Substitutions in a minibinder against a Micrococcales response regulator

The target was a response regulator transcription factor from Micrococcales, possibly a single domain of it.

Target sequence: MRRGGEASRLIGVVGDPDAALAELTSRERQVLDLLAEGLSNGQIAQRLYISTKTASVHVSAILRKLGVASRTEAAVLATRQVA

Starting binder sequence: SLEEDKKELRDLISDLIRFIEEDPTARDPEVQEIISSLRRMLRENKAEEEEVKRLKRRLEEFVRRKGGDYTSSLLFFDEIIKQIREILAQ

A model of the two together, with the target as the first chain:
């Protein structure tokens, strides 16, 4: 059955952005907010006192949970741009 | 340098432990045993690829049976394995 709908998670950008964002942990939300401010993974790492690879892992986890393919798409979702 | 690469490996393992501990299901003895093994790797300054792979599989199986949100943690296992391989390739 999951056919027609094709998993709202695969197109979470189209669904309710607040619901997709609510599934993030508080730390993942911190990383997403910094990413939306335009910080690089290195800058995020410095801000949060973690390694750059650690920041990269958080960014990857966020992309997976939000069902988006790029940090640009995640940043758009985080700013809640509604067309 | 090799020393910088080994420090980064230890930092990744430390971060992995911290992220695993953030999930409430980490109180389960199965997850605590995984954490204990990771802590031993730090204490002994010795992390072997096959042991890290076994710990990743144990956490994946735990999630399948008992849940929990370990998305970041499982990706961390992959980064640790990559770092070990890079160190050995030098």
């Amino acid at each position: 059955m999951r056919r027609g709908g094709e998993a709202s998670r695969l197109i979470g950008v189209v669904g309710d952005p607040d619901a997709a964002l609510a599934e993030l942990t508080s730390r993942e939300r911190q990383v997403l907010d910094l990413l939306a401010e335009g910080l690089s993974n290195g800058q995020i790492a410095q801000r949060l006192y973690i390694s750059t690879k650690t920041a990269s892992v958080h960014v990857s986890a966020i992309l997976r949970k939000l069902g988006v393919a790029s940090r640009t798409e995640a940043a758009v979702l985080a700013t809640r741009q509604v067309a | 340098s090799l020393e910088e690469d080994k420090k980064e490996l230890r930092d990744l393992i430390s971060d992995l432990i911290r992220f695993i501990e953030e999930d409430p299901t980490a109180r389960d003895p199965e997850v605590q045993e995984i954490i204990s093994s990771l802590r031993r790797m730090l204490r002994e300054n010795k992390a072997e690829e096959e042991e890290v792979k076994r710990l990743k599989r144990r956490l994946e199986e735990f999630v399948r049976r008992k849940g929990g949100d370990y998305t970041s943690s499982l990706l961390f296992f992959d980064e640790i394995i990559k770092q070990i391989r890079e160190i050995l390739a030098q």

All structures and all effects of sequence changes were inferred from computational predictions, and none was measured.

The first mutant combined p.Ser72Leu and p.Leu75Tyr in binder helix 4, where Ser72 had hydrogen-bonded to target Glu28 and Leu75 had rested against target Ser60 and Ala61. With these substitutions, affinity was predicted to decrease, and the starting design remained the incumbent, or best so far. The mutant could not be placed reliably on the target. A lost hydrogen bond or crowding by the larger side chains may have been responsible.

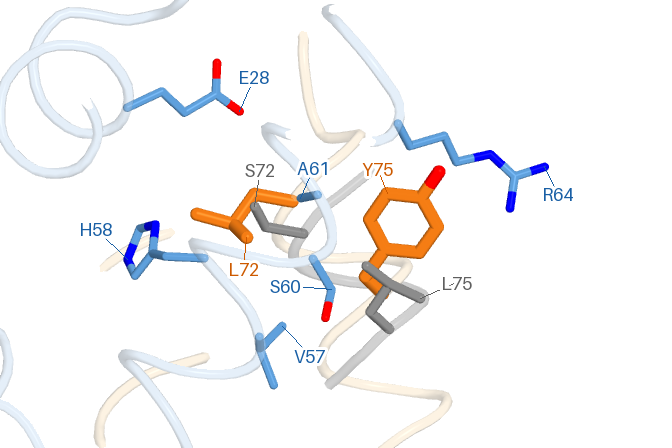
Binder p.Leu75Tyr and p.Ser72Leu near target Glu28, Ser60 and Ala61, with old side chains gray, new ones orange and target residues blue. The close-ups each come from a single predicted structure, whose polar contacts are dashed; the text goes by what most predictions agree on, which may be fewer bonds.

The next mutant carried p.Phe19Gln and p.Ser72Tyr. Phe19, in binder helix 1, had lain against target Arg27, Thr54 and His58, while Ser72 had bonded to target Glu28. The pair had essentially no effect on predicted binding and was not kept. Gln19 only grazed target Thr25 and His58, and Tyr72 target Gly5 and Glu6. The binder shifted, and new contacts through its Glu8 and Leu12 may have offset losses at its Asp15, Asp69 and Leu75.

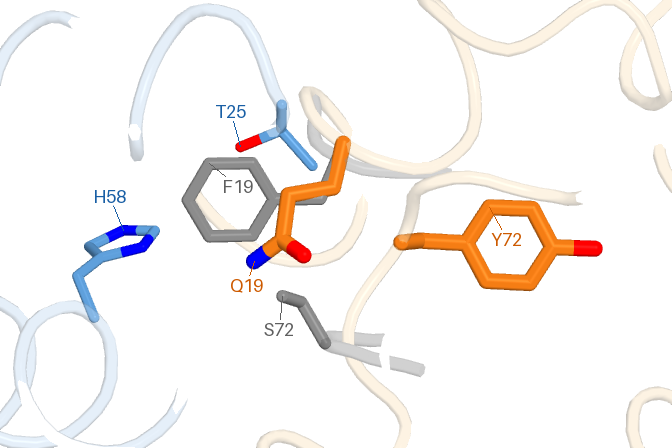
Binder p.Phe19Gln and p.Ser72Tyr with target Thr25 and His58, the old binder superimposed on the new pose.

Substitutions p.Glu8Leu and p.Glu79Arg replaced a helix 1 glutamate salt-bridged to target Lys53 and a helix 4 glutamate touching target Val57. For this mutant, modelled binding deteriorated, and the incumbent stayed. No dependable arrangement emerged, but removing two acids and adding a base plausibly disfavored the approach to target Lys53.

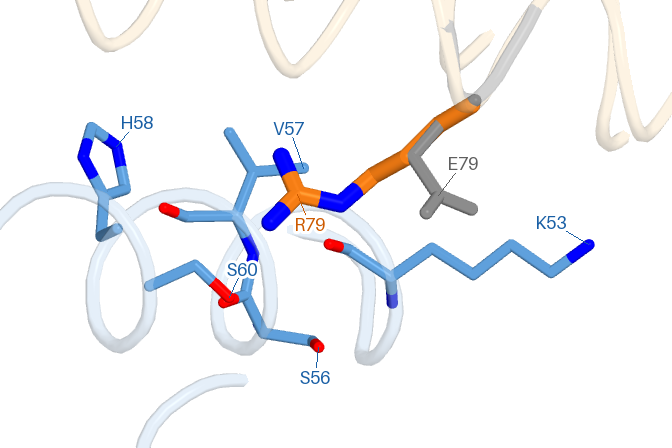
Binder p.Glu79Arg near target Lys53 and Val57, the mutant superimposed on the earlier pose.

Another mutant paired p.Phe19Tyr with p.Asp69Ser. Phe19 had contacted target Arg27, Thr54 and His58, and Asp69, in a binder loop, had formed a salt bridge with target Lys65 near the like-charged target Glu28. The binder was predicted to be neither tighter nor looser than the incumbent, which was retained. In a shifted pose, Tyr19 met target Thr25 and Glu28 and hydrogen-bonded to target His58, while Ser69 made no stable contact. The new bond may have compensated for losing the salt bridge and the bond from binder Asp15 to target Thr54.

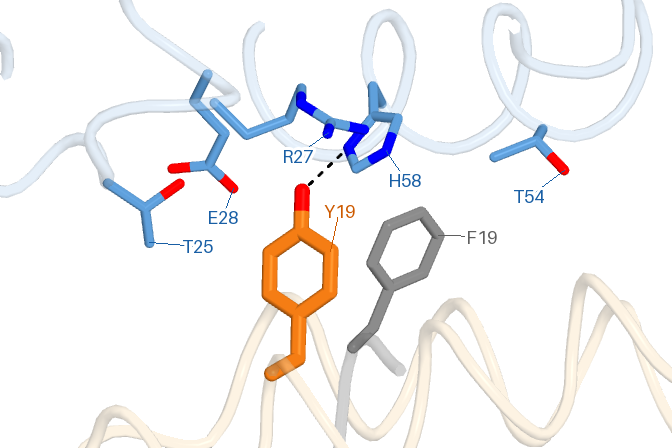
Binder p.Phe19Tyr among target Thr25, Arg27, Glu28, Thr54 and His58.

Substitutions p.Arg18Gln and p.Phe76Leu altered a helix 1 arginine close to target Arg27 and a helix 4 phenylalanine seated on target Thr54 and Val57. With these changes, the computed association improved greatly, and the mutant became the incumbent. Gln18 brushed target Arg27 and Ile50, and Leu76 kept the ring's partners. Binder Asp15 gained contact with target Ile50 and hydrogen bonds to target Ser51, although binder Phe19 left target Arg27. Relief of charge repulsion, a better fit of leucine, or both could explain the gain.

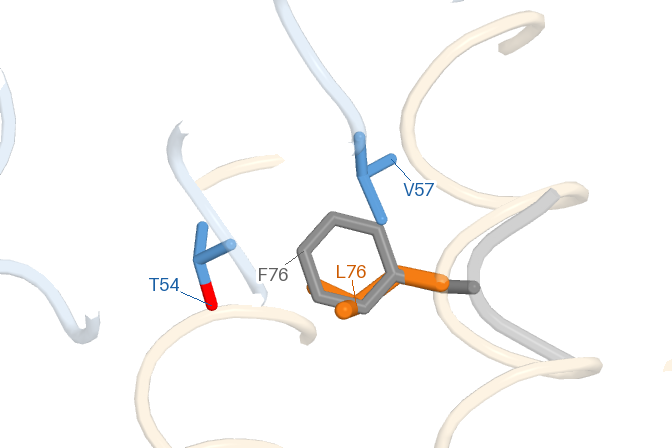
Binder p.Phe76Leu beside target Thr54 and Val57.

On this background, p.Leu12Gln was combined with p.Asp69Phe. Leu12, in helix 1, had leaned on target Lys53, and Asp69 had touched target Thr25 while pairing with target Lys65. In this case, affinity was expected to fall sharply, and the mutant was dropped. Its position on the target was unresolved. Nonpolar contact with one lysine and charge pairing with the other were probably both compromised.

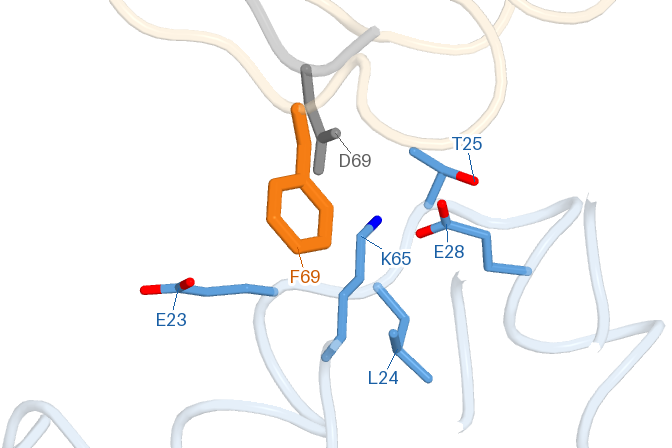
Binder p.Asp69Phe near target Thr25, Glu28 and Lys65.

The mutant with p.Glu8Arg and p.Glu79Trp changed Glu8, which had lain against target Lys53, and Glu79, which had only skimmed target Lys53 and Val57. The substitutions greatly weakened predicted binding and were discarded. No reliable complex was obtained. Arginine may have repelled the target lysine, and tryptophan may have been too bulky.

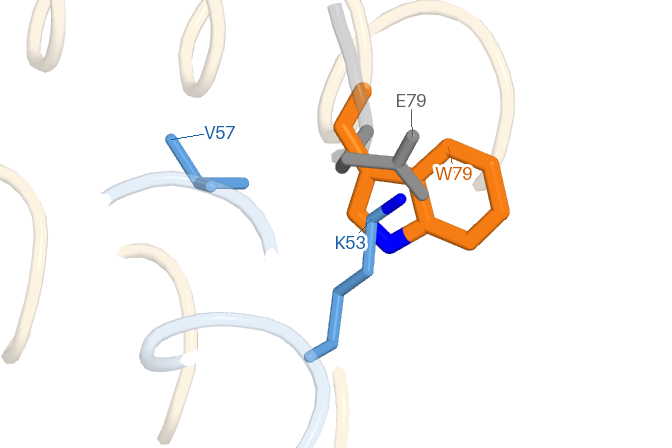
Binder p.Glu79Trp beside target Lys53 and Val57.

Next, p.Glu22Thr accompanied p.Asp69Gln. Glu22, in helix 1, had formed a salt bridge with target Arg27, as Asp69 had with target Lys65. For this mutant, computed binding deteriorated severely, leaving the incumbent in place. Its contacts could not be assigned, but neither neutral replacement could have preserved a salt bridge, a likely source of the decline.

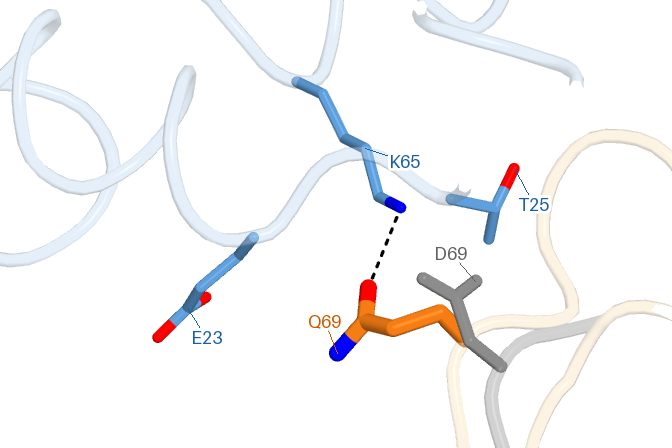
Binder p.Asp69Gln near target Glu23, Thr25 and Lys65.

Substitution p.Asp69Ser then recurred with p.Leu76Lys. Asp69 had paired with target Lys65, and Leu76 had covered target Thr54 and Val57. The result was predicted to be a far looser binder than the incumbent and was set aside. No settled pose emerged. Because Ser69 had been tolerated earlier, a charge against the nonpolar target Val57 seemed the likelier cause, although the backgrounds differed.

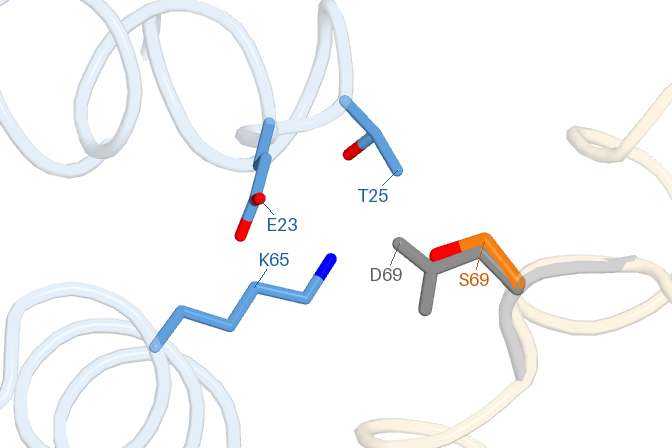
Binder p.Asp69Ser near target Glu23, Thr25 and Lys65, the mutant superimposed on the earlier pose.

A further mutant carried p.Asp15Thr and p.Leu75Phe. Asp15, in helix 1, had touched target Ile50 and hydrogen-bonded to target Ser51 and Thr54, while Leu75 had met target Ser60 and Ala61. With this pair, the modelled association deteriorated markedly, and neither change was kept. The binding geometry was uncertain. Threonine probably could not reproduce the carboxylate's hydrogen bonds, and phenylalanine may have fitted poorly against the target helix.

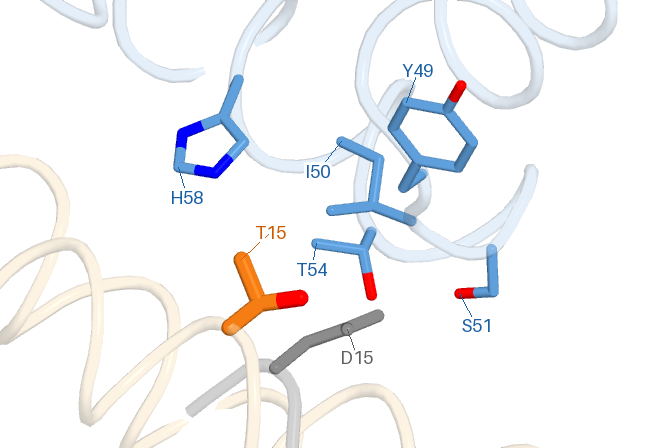
Binder p.Asp15Thr near target Ile50, Ser51 and Thr54.

The adjacent substitutions p.Gln18Glu and p.Phe19Asn replaced a glutamine lightly touching target Arg27 and Ile50 and a ring lying on target Thr54 and His58. With both present, affinity was predicted to increase greatly, and this mutant became the incumbent. Glu18 had no persistent partner, and Asn19 merely grazed target Arg27 and His58, so the contacts did not explain the gain. Longer-range attraction between binder Glu18 and target Arg27 was one possibility.

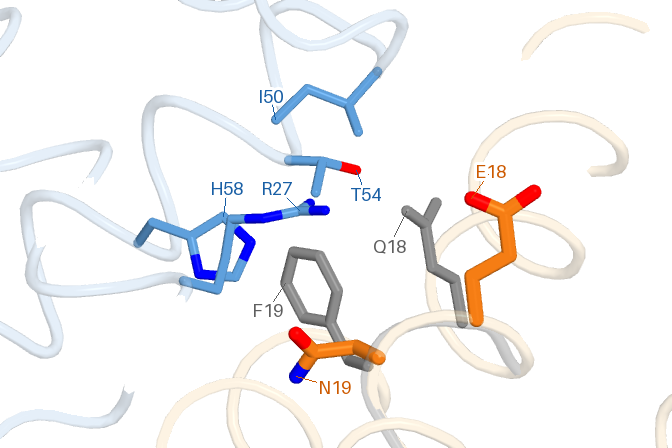
Binder p.Phe19Asn and p.Gln18Glu with target Arg27, Ile50, Thr54 and His58.

Also in helix 1, p.Asp11Ala was paired with p.Asn19Thr. Asp11 had lacked a stable target contact, and Asn19 had brushed target Arg27 and His58. The pair improved predicted binding and was carried forward. Ala11 likewise had no regular partner, Thr19 scarcely reached target His58, and binder Glu8 lost contact with target Lys53. These contacts offered no clear explanation.

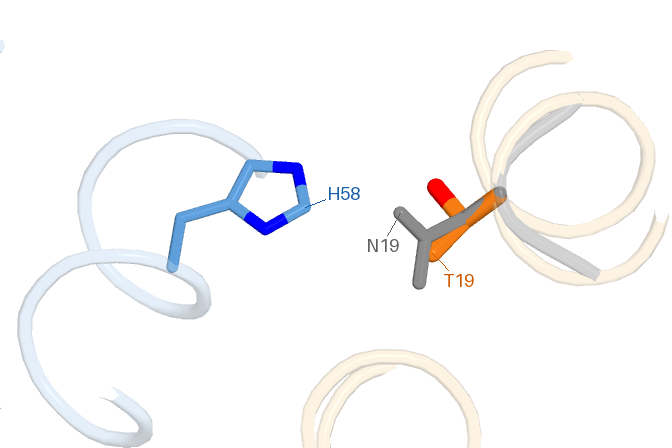
Binder p.Asn19Thr beside target His58, the old binder superimposed on the new pose.

Substitutions p.Leu12Gln and p.Asp15His removed the leucine against target Lys53 and the aspartate bonded to target Ser51 and Thr54. For this mutant, predicted binding deteriorated steeply, and the incumbent stood. No trustworthy placement was found. Disruption of the aspartate's hydrogen bonds was a plausible cause, but Gln12 had also appeared in an earlier unfavorable pair.

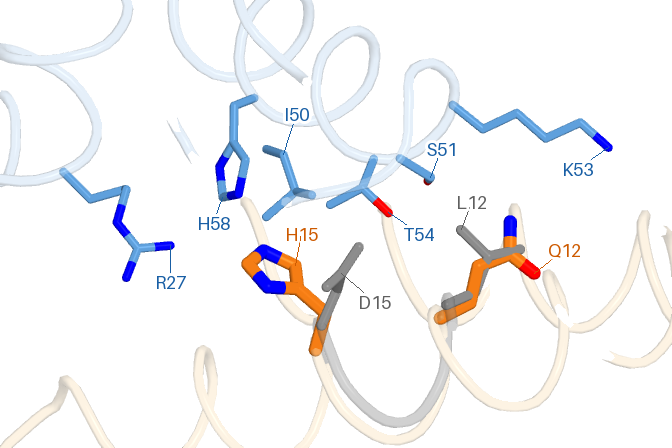
Binder p.Asp15His and p.Leu12Gln near target Ser51, Lys53 and Thr54.

In helix 4, p.Ser72Lys was combined with p.Leu76Gln. Ser72 had hydrogen-bonded to target Glu28 and His58, and Leu76 had rested on target Thr54 and Val57. The changes were expected to make a much looser binder and were not adopted. The complex was poorly defined. Glutamine, like lysine before it at position 76, was perhaps too polar, and Lys72 may have been too long for the serine's site.

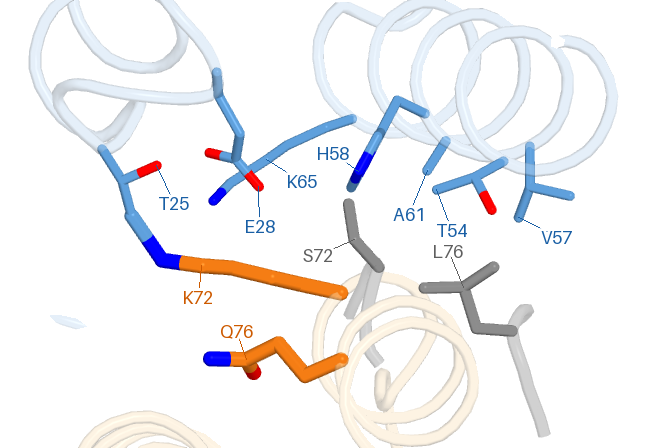
Binder p.Ser72Lys and p.Leu76Gln with target Glu28, Thr54, Val57 and His58.

Substitution p.Ser72Lys was also tested with p.Thr19Leu, replacing the serine bonded to target Glu28 and His58 and the threonine skimming target His58. Here the computed association deteriorated greatly, and the incumbent was kept. Leu19 still only grazed target His58. Lys72 formed a salt bridge with target Glu28 and lay against target Val57, His58 and Ala61, but binder Thr71 lost its contacts with target Ala61 and Lys65. The long side chain may have displaced its neighbor, costing more than the salt bridge supplied.

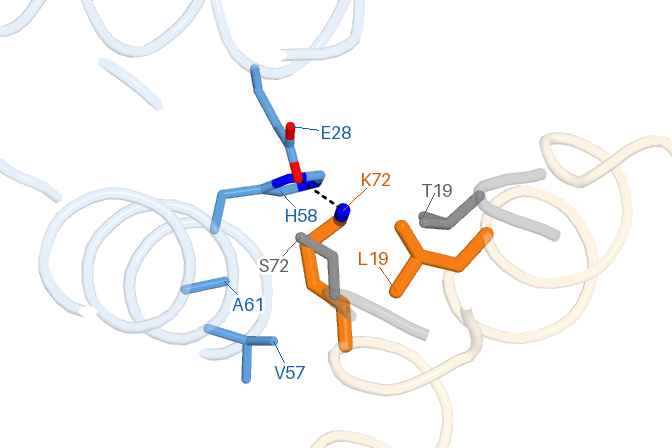
Binder p.Ser72Lys and p.Thr19Leu with target Glu28, Val57, His58 and Ala61.

The mutant with p.Val31Leu and p.Asp69Gly changed a helix 2 valine lacking stable target contact and the loop aspartate that had engaged target Thr25 and Lys65. With these substitutions, affinity was predicted to decrease, and neither was retained. Leu31 found no lasting partner, and Gly69 only brushed target Thr25. The lost salt bridge or a more flexible loop could have been responsible, although an internal effect of Leu31 was not excluded.

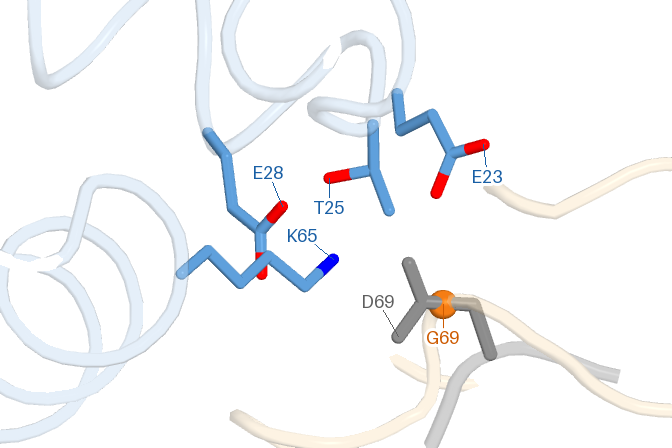
Binder p.Asp69Gly near target Glu23, Thr25, Glu28 and Lys65.

The best design carried p.Asp11Ala, p.Arg18Glu, p.Phe19Thr and p.Phe76Leu. It was predicted to bind far better than the starting design, through a confidently modelled interface.

Final binder sequence: SLEEDKKELRALISDLIETIEEDPTARDPEVQEIISSLRRMLRENKAEEEEVKRLKRRLEEFVRRKGGDYTSSLLLFDEIIKQIREILAQ

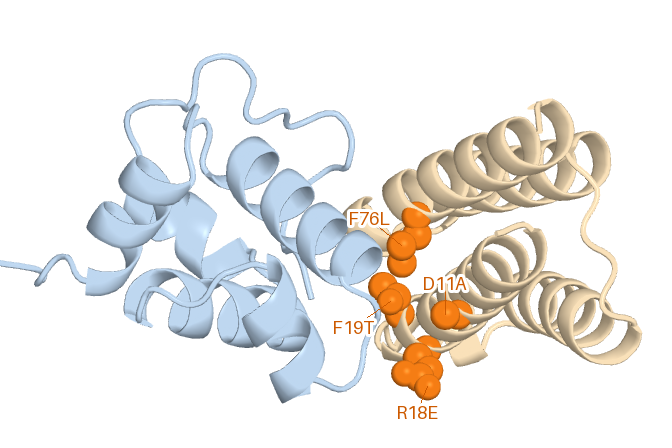
The whole final complex, with the target pale blue, the binder pale orange and side chains differing from the start as orange spheres.

Overall, the predictions favored an interface carried by binder helices 1 and 4 and the loop at position 69, although paired substitutions left individual contributions uncertain. In helix 1, they favored Asp15 hydrogen-bonding to target Ser51 and Thr54, acidic Glu22 opposite target Arg27, and nonpolar Leu12 against target Lys53. In the loop, they favored acidic Asp69 opposite target Lys65. In helix 4, they favored small, polar Ser72 at target Glu28 and His58, with aliphatic Leu75 and Leu76 covering target Thr54, Val57, Ser60, Ala61 and Arg64. Binder Thr71, against target Ala61 and Lys65, and binder Gln83, hydrogen-bonded to target Lys53, were never varied. Predicted gains accompanied a neutral or acidic residue at binder position 18 and a small polar one at 19. The predictions argued against positive charge near target Arg27 or Lys53, removal of the binder acids at 15, 22 or 69, lysine or leucine at 72, aromatic rings at 75, and polar or charged side chains at 76.